Target: a phosphoglycerate mutase family protein from Oligoflexus sp.

Target sequence: MKKYLLLGLWLLAAKAYAFQTVFIVRHAEKQDDSKDPGLSLKGKSRALDLATHLKDAGVKAIYVTEYQRTQKTAEPLAEVLGIKPEMTDKDLAKFAAKLLADKSSDAALIVGHSNTVPDLVKALGVPVNWTIADTEFDRLIIVTLAKPAPVTTVLRY

Starting binder sequence: QLNPSKLPMNPENKEMVKILMEDYGRSEKGARFVVLFLSEDSGLSPKELLEFLKEPVAERRARQQ

Computed backbone of the complex, before any changes:
């Protein structure tokens, strides 16, 4: 009798804990200052490290921009998971609303730019009093879309 | 899109795949992808890329700062 009651409570608790996690990074180091460069060797090493960090994190969607540097940053994780990256919406408020409306427990990776990453984090409901410097490529922002407010953790990679 | 089956298997690429499988725990497909990804538009020969891969992480990070 007690084992079946505890199993039932466990199943109910499991449903109550569903939440989405969003991993947000700036693109890795560029090869040069041309119009639409790929990644430098350092940037490629960073993209490979990102894949290692996130391969077991439950990522089911990957979002990039039209620029090669964001696409190449995501490419190792996309390869490991067999996921085809999607494009972000240029309207970041609309994109944030899409992420907030997702009630799954799945995670997403978003690769953006030094100016758009802070704006996206703010649009997700996180207070932002910081910027990403032009020379800064190592910030891994983890946003858990929980109630009553999102929870944020920042790692360096 | 990079295709792991199209990696030329010269001696240097074979050694890099071996290192990635044995020391980094990658599948053969995954190791081949990494070699292609690192080499794409790098301007490095297979020998130079192999030497980069063999460097200790601390030395590699110091060189790239």

All structures and effects on binding described here were computed, not measured.

## Mutant 1

The predicted effect of K29H/F37Y/E40Q/F52I on binding, judged against the parent sequence (the best design so far, here the starting one), was a large reduction. Binder Phe37, on helix 2, had nestled among target Lys44, Ala47, Leu48, Lys72, Glu75 and Pro76. Tyrosine kept most of that packing and hydrogen-bonded to the Lys72 backbone. In the following loop, Gln40 replaced the salt bridge from binder Glu40 to target Lys72 with a hydrogen bond. Binder His29 gained a hydrogen bond to target Glu79, and Ile52 still touched target Leu41. The lost charge pair may have contributed, but no single mutation could be blamed.

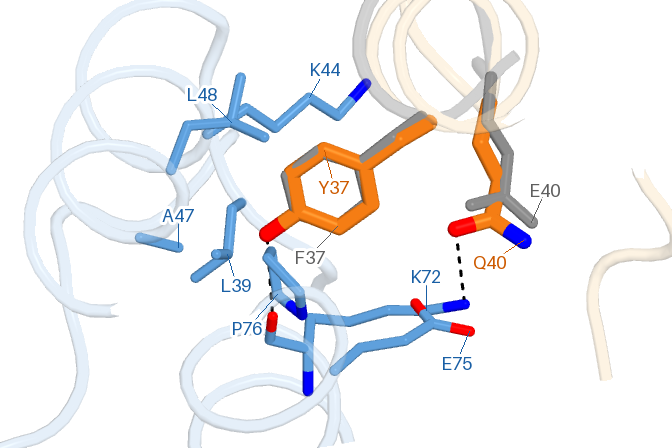
F37Y and E40Q near target Lys44, Lys72, Glu75 and Pro76, with old side chains in gray, new ones in orange and target residues in blue. In every panel, a dashed line is a polar contact in that particular model; the text goes by what most predictions agree on, which may be fewer bonds.

## Mutant 2

Binding to the target under K29R/F37A/L38I/Q64M was predicted to be severely impaired. The binder could not be placed reliably, so no new contacts could be read. Alanine removed the broadly packed ring of binder Phe37, a plausible cause, although its neighbor Leu38, which had lain against target Leu41 and Leu48, also changed, as did the more peripheral Lys29 and Gln64.

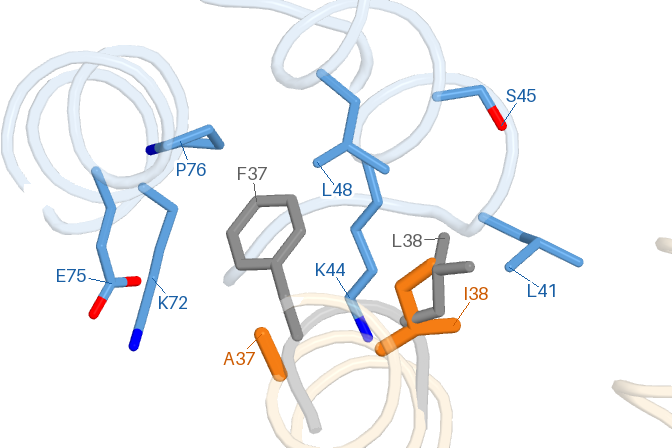
F37A and L38I laid onto the parent's pose, near target Leu41, Lys44, Leu48 and Pro76.

## Mutant 3

Predicted binding with E40K worsened. The binder's main chain at this loop position still hydrogen-bonded to target Lys44, but the salt bridge to target Lys72 was gone. The glutamate had also sat close to the like-charged target Glu75, yet reversing its charge brought no net benefit. Beside two target lysines, an acid was evidently the better fit.

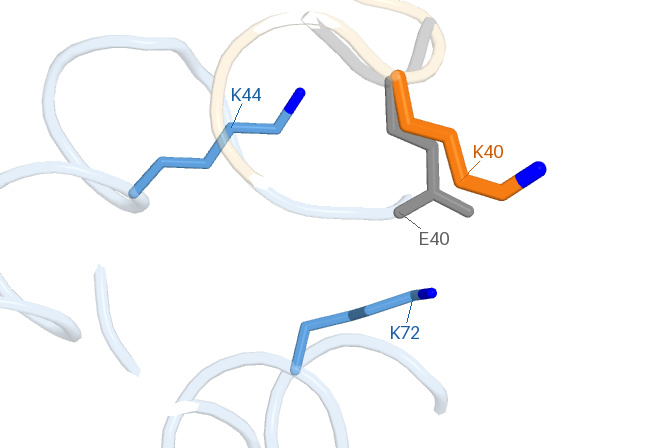
E40K beside target Lys44 and Lys72.

## Mutant 4

In the Q65A variant, the binder's modelled hold on the target was essentially unchanged. The binder's C-terminal residue only grazed target Lys42 as either glutamine or alanine, so there was probably little to lose. Binder Leu38 slipped off target Leu41 without evident cost. The parent sequence was kept.

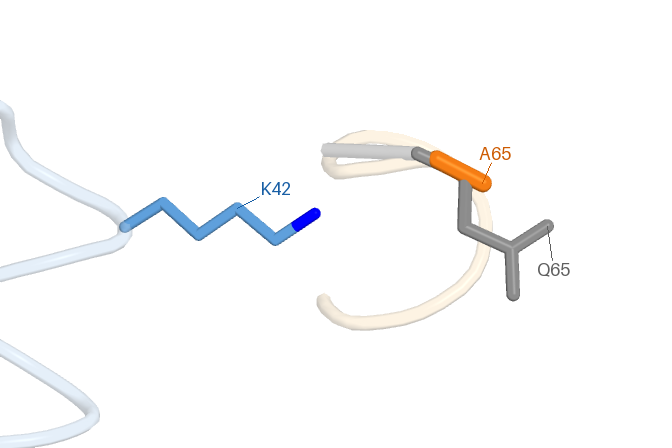
Q65A beside target Lys42.

## Mutant 5

With L38I/S39E/L49A/Q64E, binding was predicted to be comparable. Binder Ile38 kept the contact with target Leu48 and the backbone hydrogen bond to Lys44 but lost Leu41. Binder Glu39 stayed marginal, while Ala49 and Glu64 made no lasting contact. Elsewhere, binder Leu44 reached target Leu41, and binder Arg60 and Arg63 met target Ser45 and Lys42, respectively. These gains may have offset the losses, and the mutations were not carried forward.

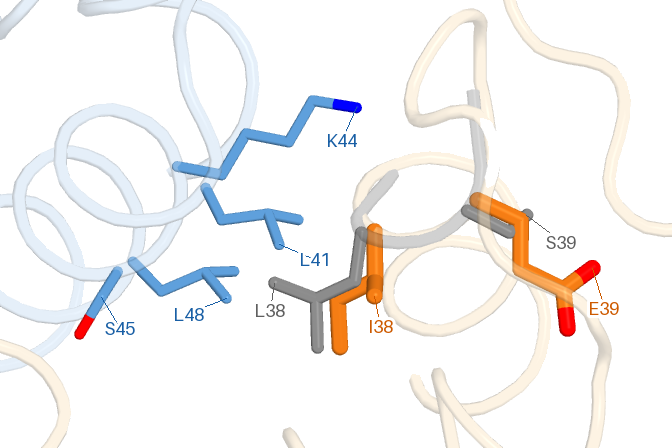
L38I and S39E near target Leu41, Lys44, Ser45 and Leu48.

## Mutant 6

Summary for P4Y/F37M/D41T/Q64W: a large predicted setback. No dependable binding mode emerged. Binder Pro4 and Asp41 had only skimmed the target, and Gln64 had rested on target Lys42. Suspicion fell mainly on binder position 37, where a flexible methionine might not fill the space of a flat, rigid ring, but this mutant did not isolate it.

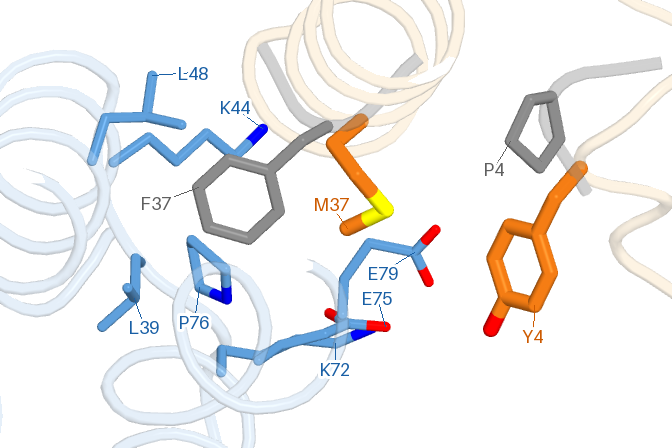
F37M and P4Y laid onto the parent's pose, near target Lys44, Lys72, Pro76 and Glu79.

## Mutant 7

The computed effect of L38K on binding, relative to the parent sequence, was a large reduction. This one mutation on helix 2 left the binder's position uncertain. Leucine had covered target Leu41 and Leu48, and lysine would put a charge on that nonpolar patch, close to target Lys44. Since isoleucine had been tolerated in mutant 5, the position seemed to need hydrophobic character more than leucine's exact shape.

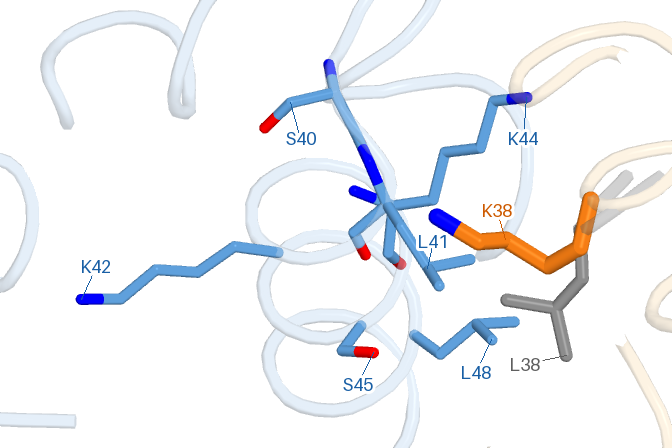
L38K laid onto the parent's pose, near target Leu41, Lys44 and Leu48.

## Mutant 8

Modelled binding under F33Y/E40Q/D41Q/Q64E was badly impaired. The calculation gave no trustworthy arrangement of the two chains. Binder Phe33, on helix 2, had lain across target Glu75, Pro76 and Glu79, where an added hydroxyl might not fit. The mutant also removed the acids at binder positions 40 and 41, including the partner of target Lys72, so the tyrosine could not be judged alone.

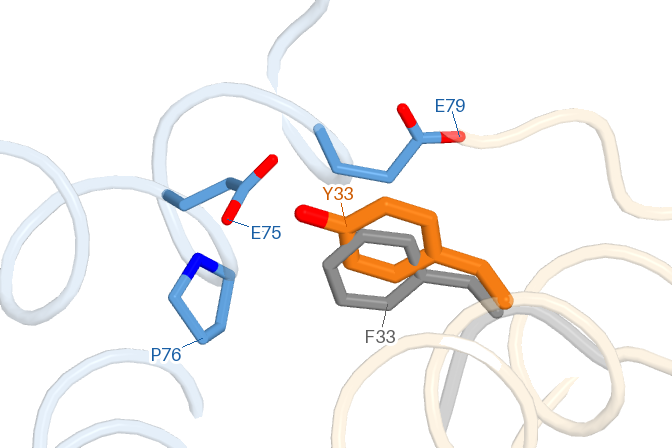
F33Y laid onto the parent's pose, near target Glu75, Pro76 and Glu79.

## Mutant 9

Binding with K29H/F33K/S42W/F52V worsened sharply in the prediction. The complex was too uncertain for its contacts to be interpreted. The binder lost two packing rings, Phe33 against the helix bearing target Pro76 and Phe52 against target Leu41, and gained a bulky tryptophan in the loop near target Lys44. Any of these could have mattered.

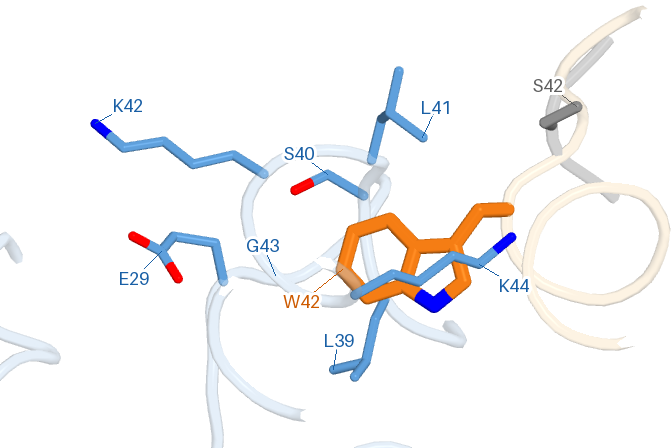
S42W laid onto the parent's pose, near target Leu39, Leu41 and Lys44.

## Mutant 10

In the P56K variant, the binder's predicted hold on the target was stronger. Proline at this helix 3 position had made no lasting contact. Lysine formed a salt bridge with target Asp49, lay against Ser45, and hydrogen-bonded to that serine's side chain and backbone. Removing a proline may also have steadied the helix.

The binder shifted as well. Its Tyr24 met target Leu48, and its Arg26 bonded to target Glu79 and the Pro76 backbone. In exchange, binder Phe33 left target Pro76, Phe37 left target Leu48, and Leu38 lost its backbone hydrogen bond to target Lys44. The gain therefore probably reflected both the new charge pair and the reseating. This mutant became the parent sequence.

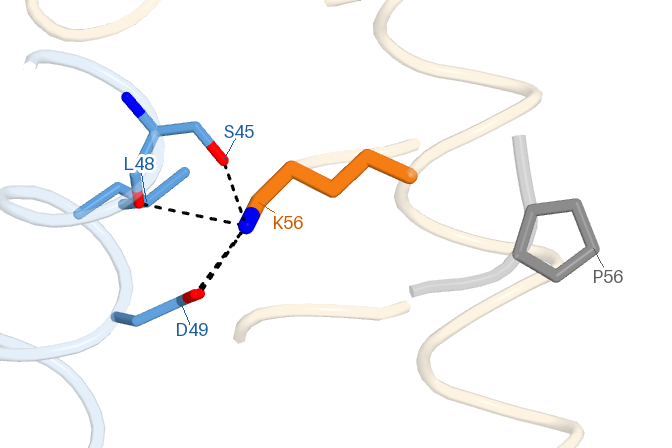
P56K near target Ser45, Leu48 and Asp49, with the old binder laid onto the new pose.

## Mutant 11

With F52W, binding was expected to be poorer. On binder helix 3, tryptophan touched target Leu41 and Ser45 just as phenylalanine had. However, binder Lys56, one turn away, lost its packing against Ser45 and its salt bridge to Asp49. The larger ring may have disturbed that neighbor, and the return of the backbone hydrogen bond from binder Leu38 to target Lys44 did not compensate.

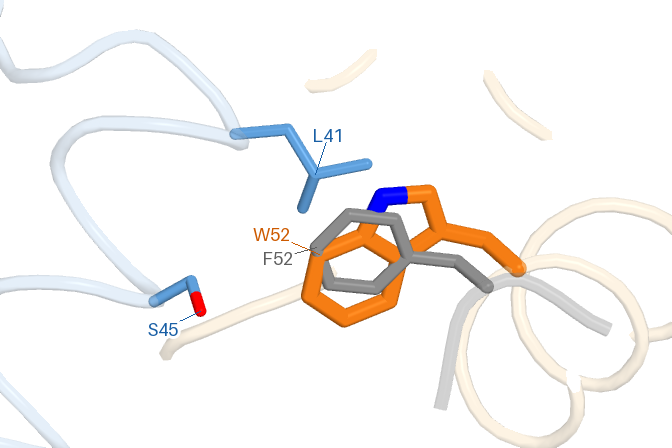
F52W beside target Leu41 and Ser45.

## Mutant 12

Summary for S5D/L20I/R26L/R60E: a predicted improvement. In the loop before helix 2, binder Arg26 gave up its bonds to target Glu79 and Pro76, and the leucine settled against target Lys55 and Val80 instead. A valine and the aliphatic stem of a lysine make a reasonable seat for leucine. Binder Asp5, Ile20 and Glu60 had no persistent target contacts, so Leu26 was the most visible explanation, though it was not tested alone. All four mutations entered the parent sequence.

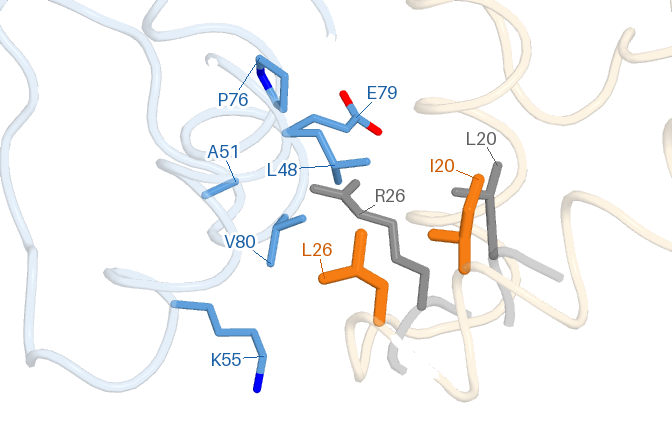
R26L and L20I near target Leu48, Lys55, Glu79 and Val80.

## Mutant 13

The predicted effect of F33L/F37L/F52I/K56R, set against the updated parent sequence, was a large reduction in binding. No reliable complex was obtained. All three of the binder's interface phenylalanines became smaller aliphatic residues, which presumably could not cover the same surface. Arginine preserved the charge at binder position 56, but whether it could still pair with target Asp49 remained unknown.

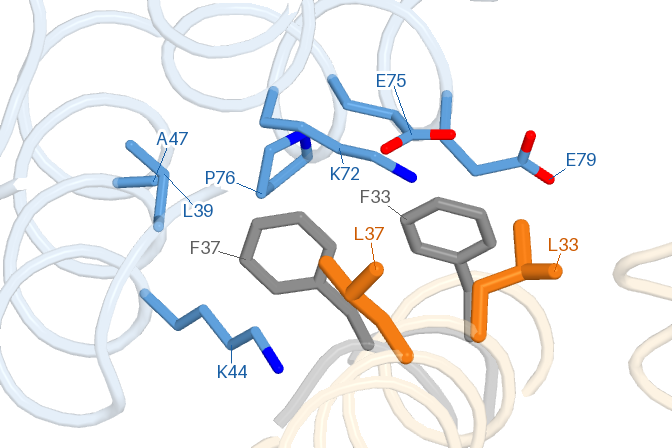
F37L and F33L laid onto the parent's pose, near target Lys44, Lys72, Glu75 and Glu79.

## Mutant 14

Binding under L26M/F33Q/L44Y/K56M was computed to be impaired. Binder Met26 moved from target Lys55 and Val80 to Leu48 and Ala51, and binder Gln33 kept target Glu79 but lost Glu75. Met56 still lay against target Ser45 but could make neither lysine's hydrogen bond nor its salt bridge to Asp49. New contacts from binder Tyr44 to target Leu41, and from binder Leu2 to target Glu75 and Glu79, apparently fell short of replacing these.

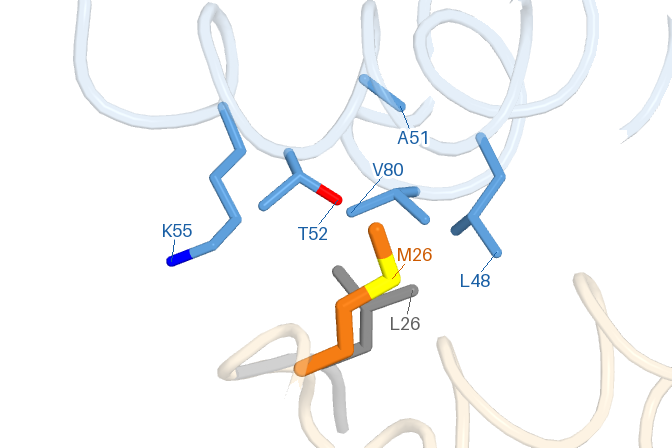
L26M near target Leu48, Ala51, Lys55 and Val80.

## Mutant 15

Predicted binding with G25E/F33I/D41E/K56M worsened greatly. The binder found no well-defined placement. It again lacked both the Phe33 ring and the charge that paired with target Asp49. Replacing binder Gly25, near target Lys55, might also have strained the loop carrying Leu26, but these effects could not be separated.

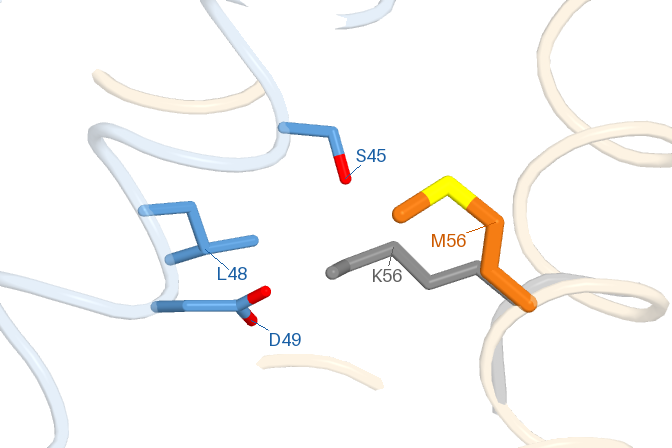
K56M laid onto the parent's pose, near target Ser45, Leu48 and Asp49.

## Mutant 16

In the S42Q variant, the binder's computed hold on the target was about the same. Serine in this binder loop had only brushed target Lys44. The longer glutamine hydrogen-bonded to target Gln31 and the Leu39 backbone and touched Leu41. These extra contacts brought no clear gain, perhaps because exposed hydrogen bonds largely replace ones to water. The parent sequence stayed as it was.

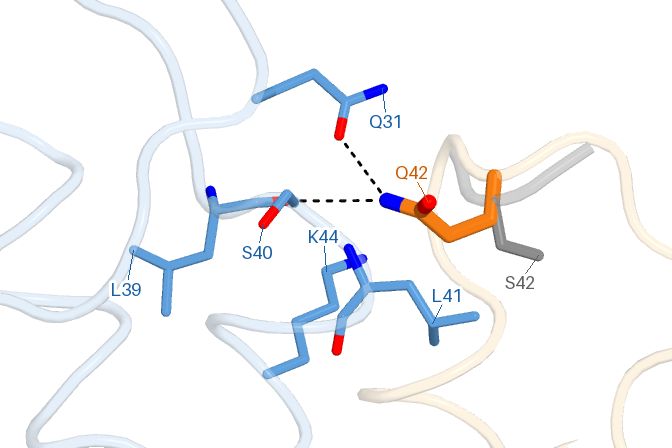
S42Q near target Gln31, Leu39 and Leu41.

## Mutant 17

With F37V, binding was predicted to be far poorer. This mutation alone was enough to leave the docking unresolved. In the parent sequence, binder Phe37 spanned target Lys44 and Ala47 on one side and Lys72, Glu75 and Pro76 on the other. Valine is hydrophobic but probably too short to bridge them, and its β-branching is less suited to a helix.

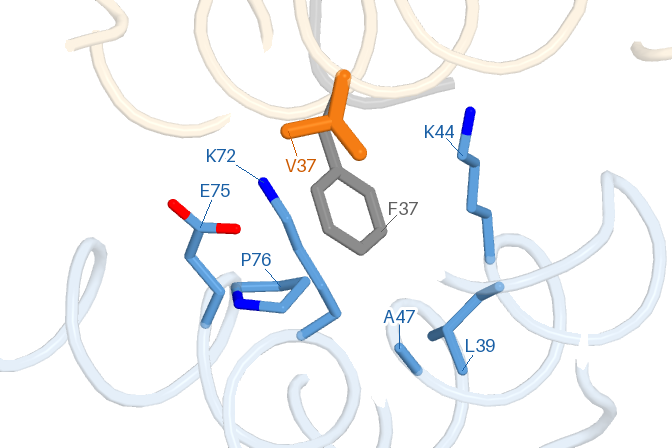
F37V laid onto the parent's pose, near target Lys44, Ala47, Lys72, Glu75 and Pro76.

## Mutant 18

Summary for F37T: a large setback in predicted binding. Here the binder could be placed, and Thr37 made a backbone hydrogen bond to target Lys44, but all of the ring's packing had vanished. Together with the similarly sized valine, this suggested that the site needed bulk whether or not a small replacement was polar.

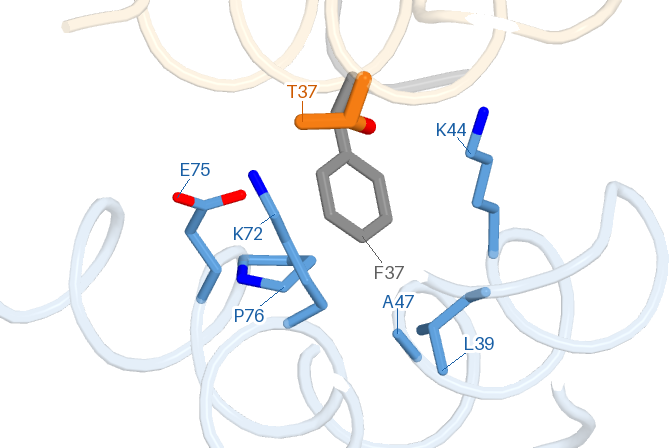
F37T near target Lys44, Ala47, Lys72, Glu75 and Pro76.

## Mutant 19

The modelled effect of Y24W/G25Q/L26E/F37N on binding, compared with the parent sequence, was a large reduction. No credible complex formed. Losing the ring at binder position 37 might have sufficed, given the single mutants there. The other mutations enlarged binder Tyr24, which had rested on target Leu48 and Thr52, removed the loop glycine, and put a charge where Leu26 had met target Val80.

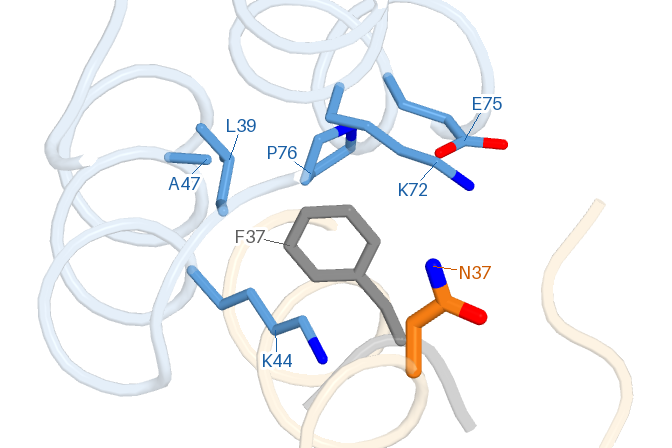
F37N laid onto the parent's pose, near target Lys44, Ala47, Lys72, Glu75 and Pro76.

## What the target wants

The best design was mutant 12, carrying S5D/L20I/R26L/P56K/R60E. It was predicted to bind far better than the starting design, with a confidently modelled interface.

Final binder sequence: QLNPDKLPMNPENKEMVKIIMEDYGLSEKGARFVVLFLSEDSGLSPKELLEFLKEKVAEERARQQ

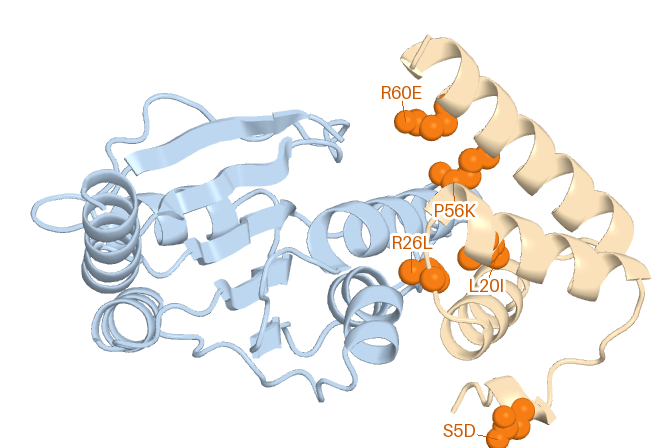
The whole final complex, with the target in pale blue, the binder in pale orange and side chains that differ from the start as orange spheres.

The predictions favored a hydrophobic face on binder helix 2, centered on Phe37 between target Lys44, Ala47, Lys72, Glu75 and Pro76. Alongside it, binder Leu38 met target Leu41 and Lys44, Val34 met Leu48, and Phe33 met Glu75 and Glu79. Every mutant that replaced Phe37 or Phe33 fared worse, although only position 37 was tested alone. At the flanks, the preferred design set binder Tyr24 on target Leu48 and Thr52, Leu26 on Lys55 and Val80, and Phe52 on Leu41 and Ser45.

The predictions also favored two charge pairs: an acid at binder position 40 facing target Lys72, and a lysine at binder position 56 reaching target Asp49 and Ser45. They argued against small residues at binder position 37, lysine at 38 or 40, and tryptophan at 52. Trimming the last side chain or adding polar contacts from position 42 made little predicted difference.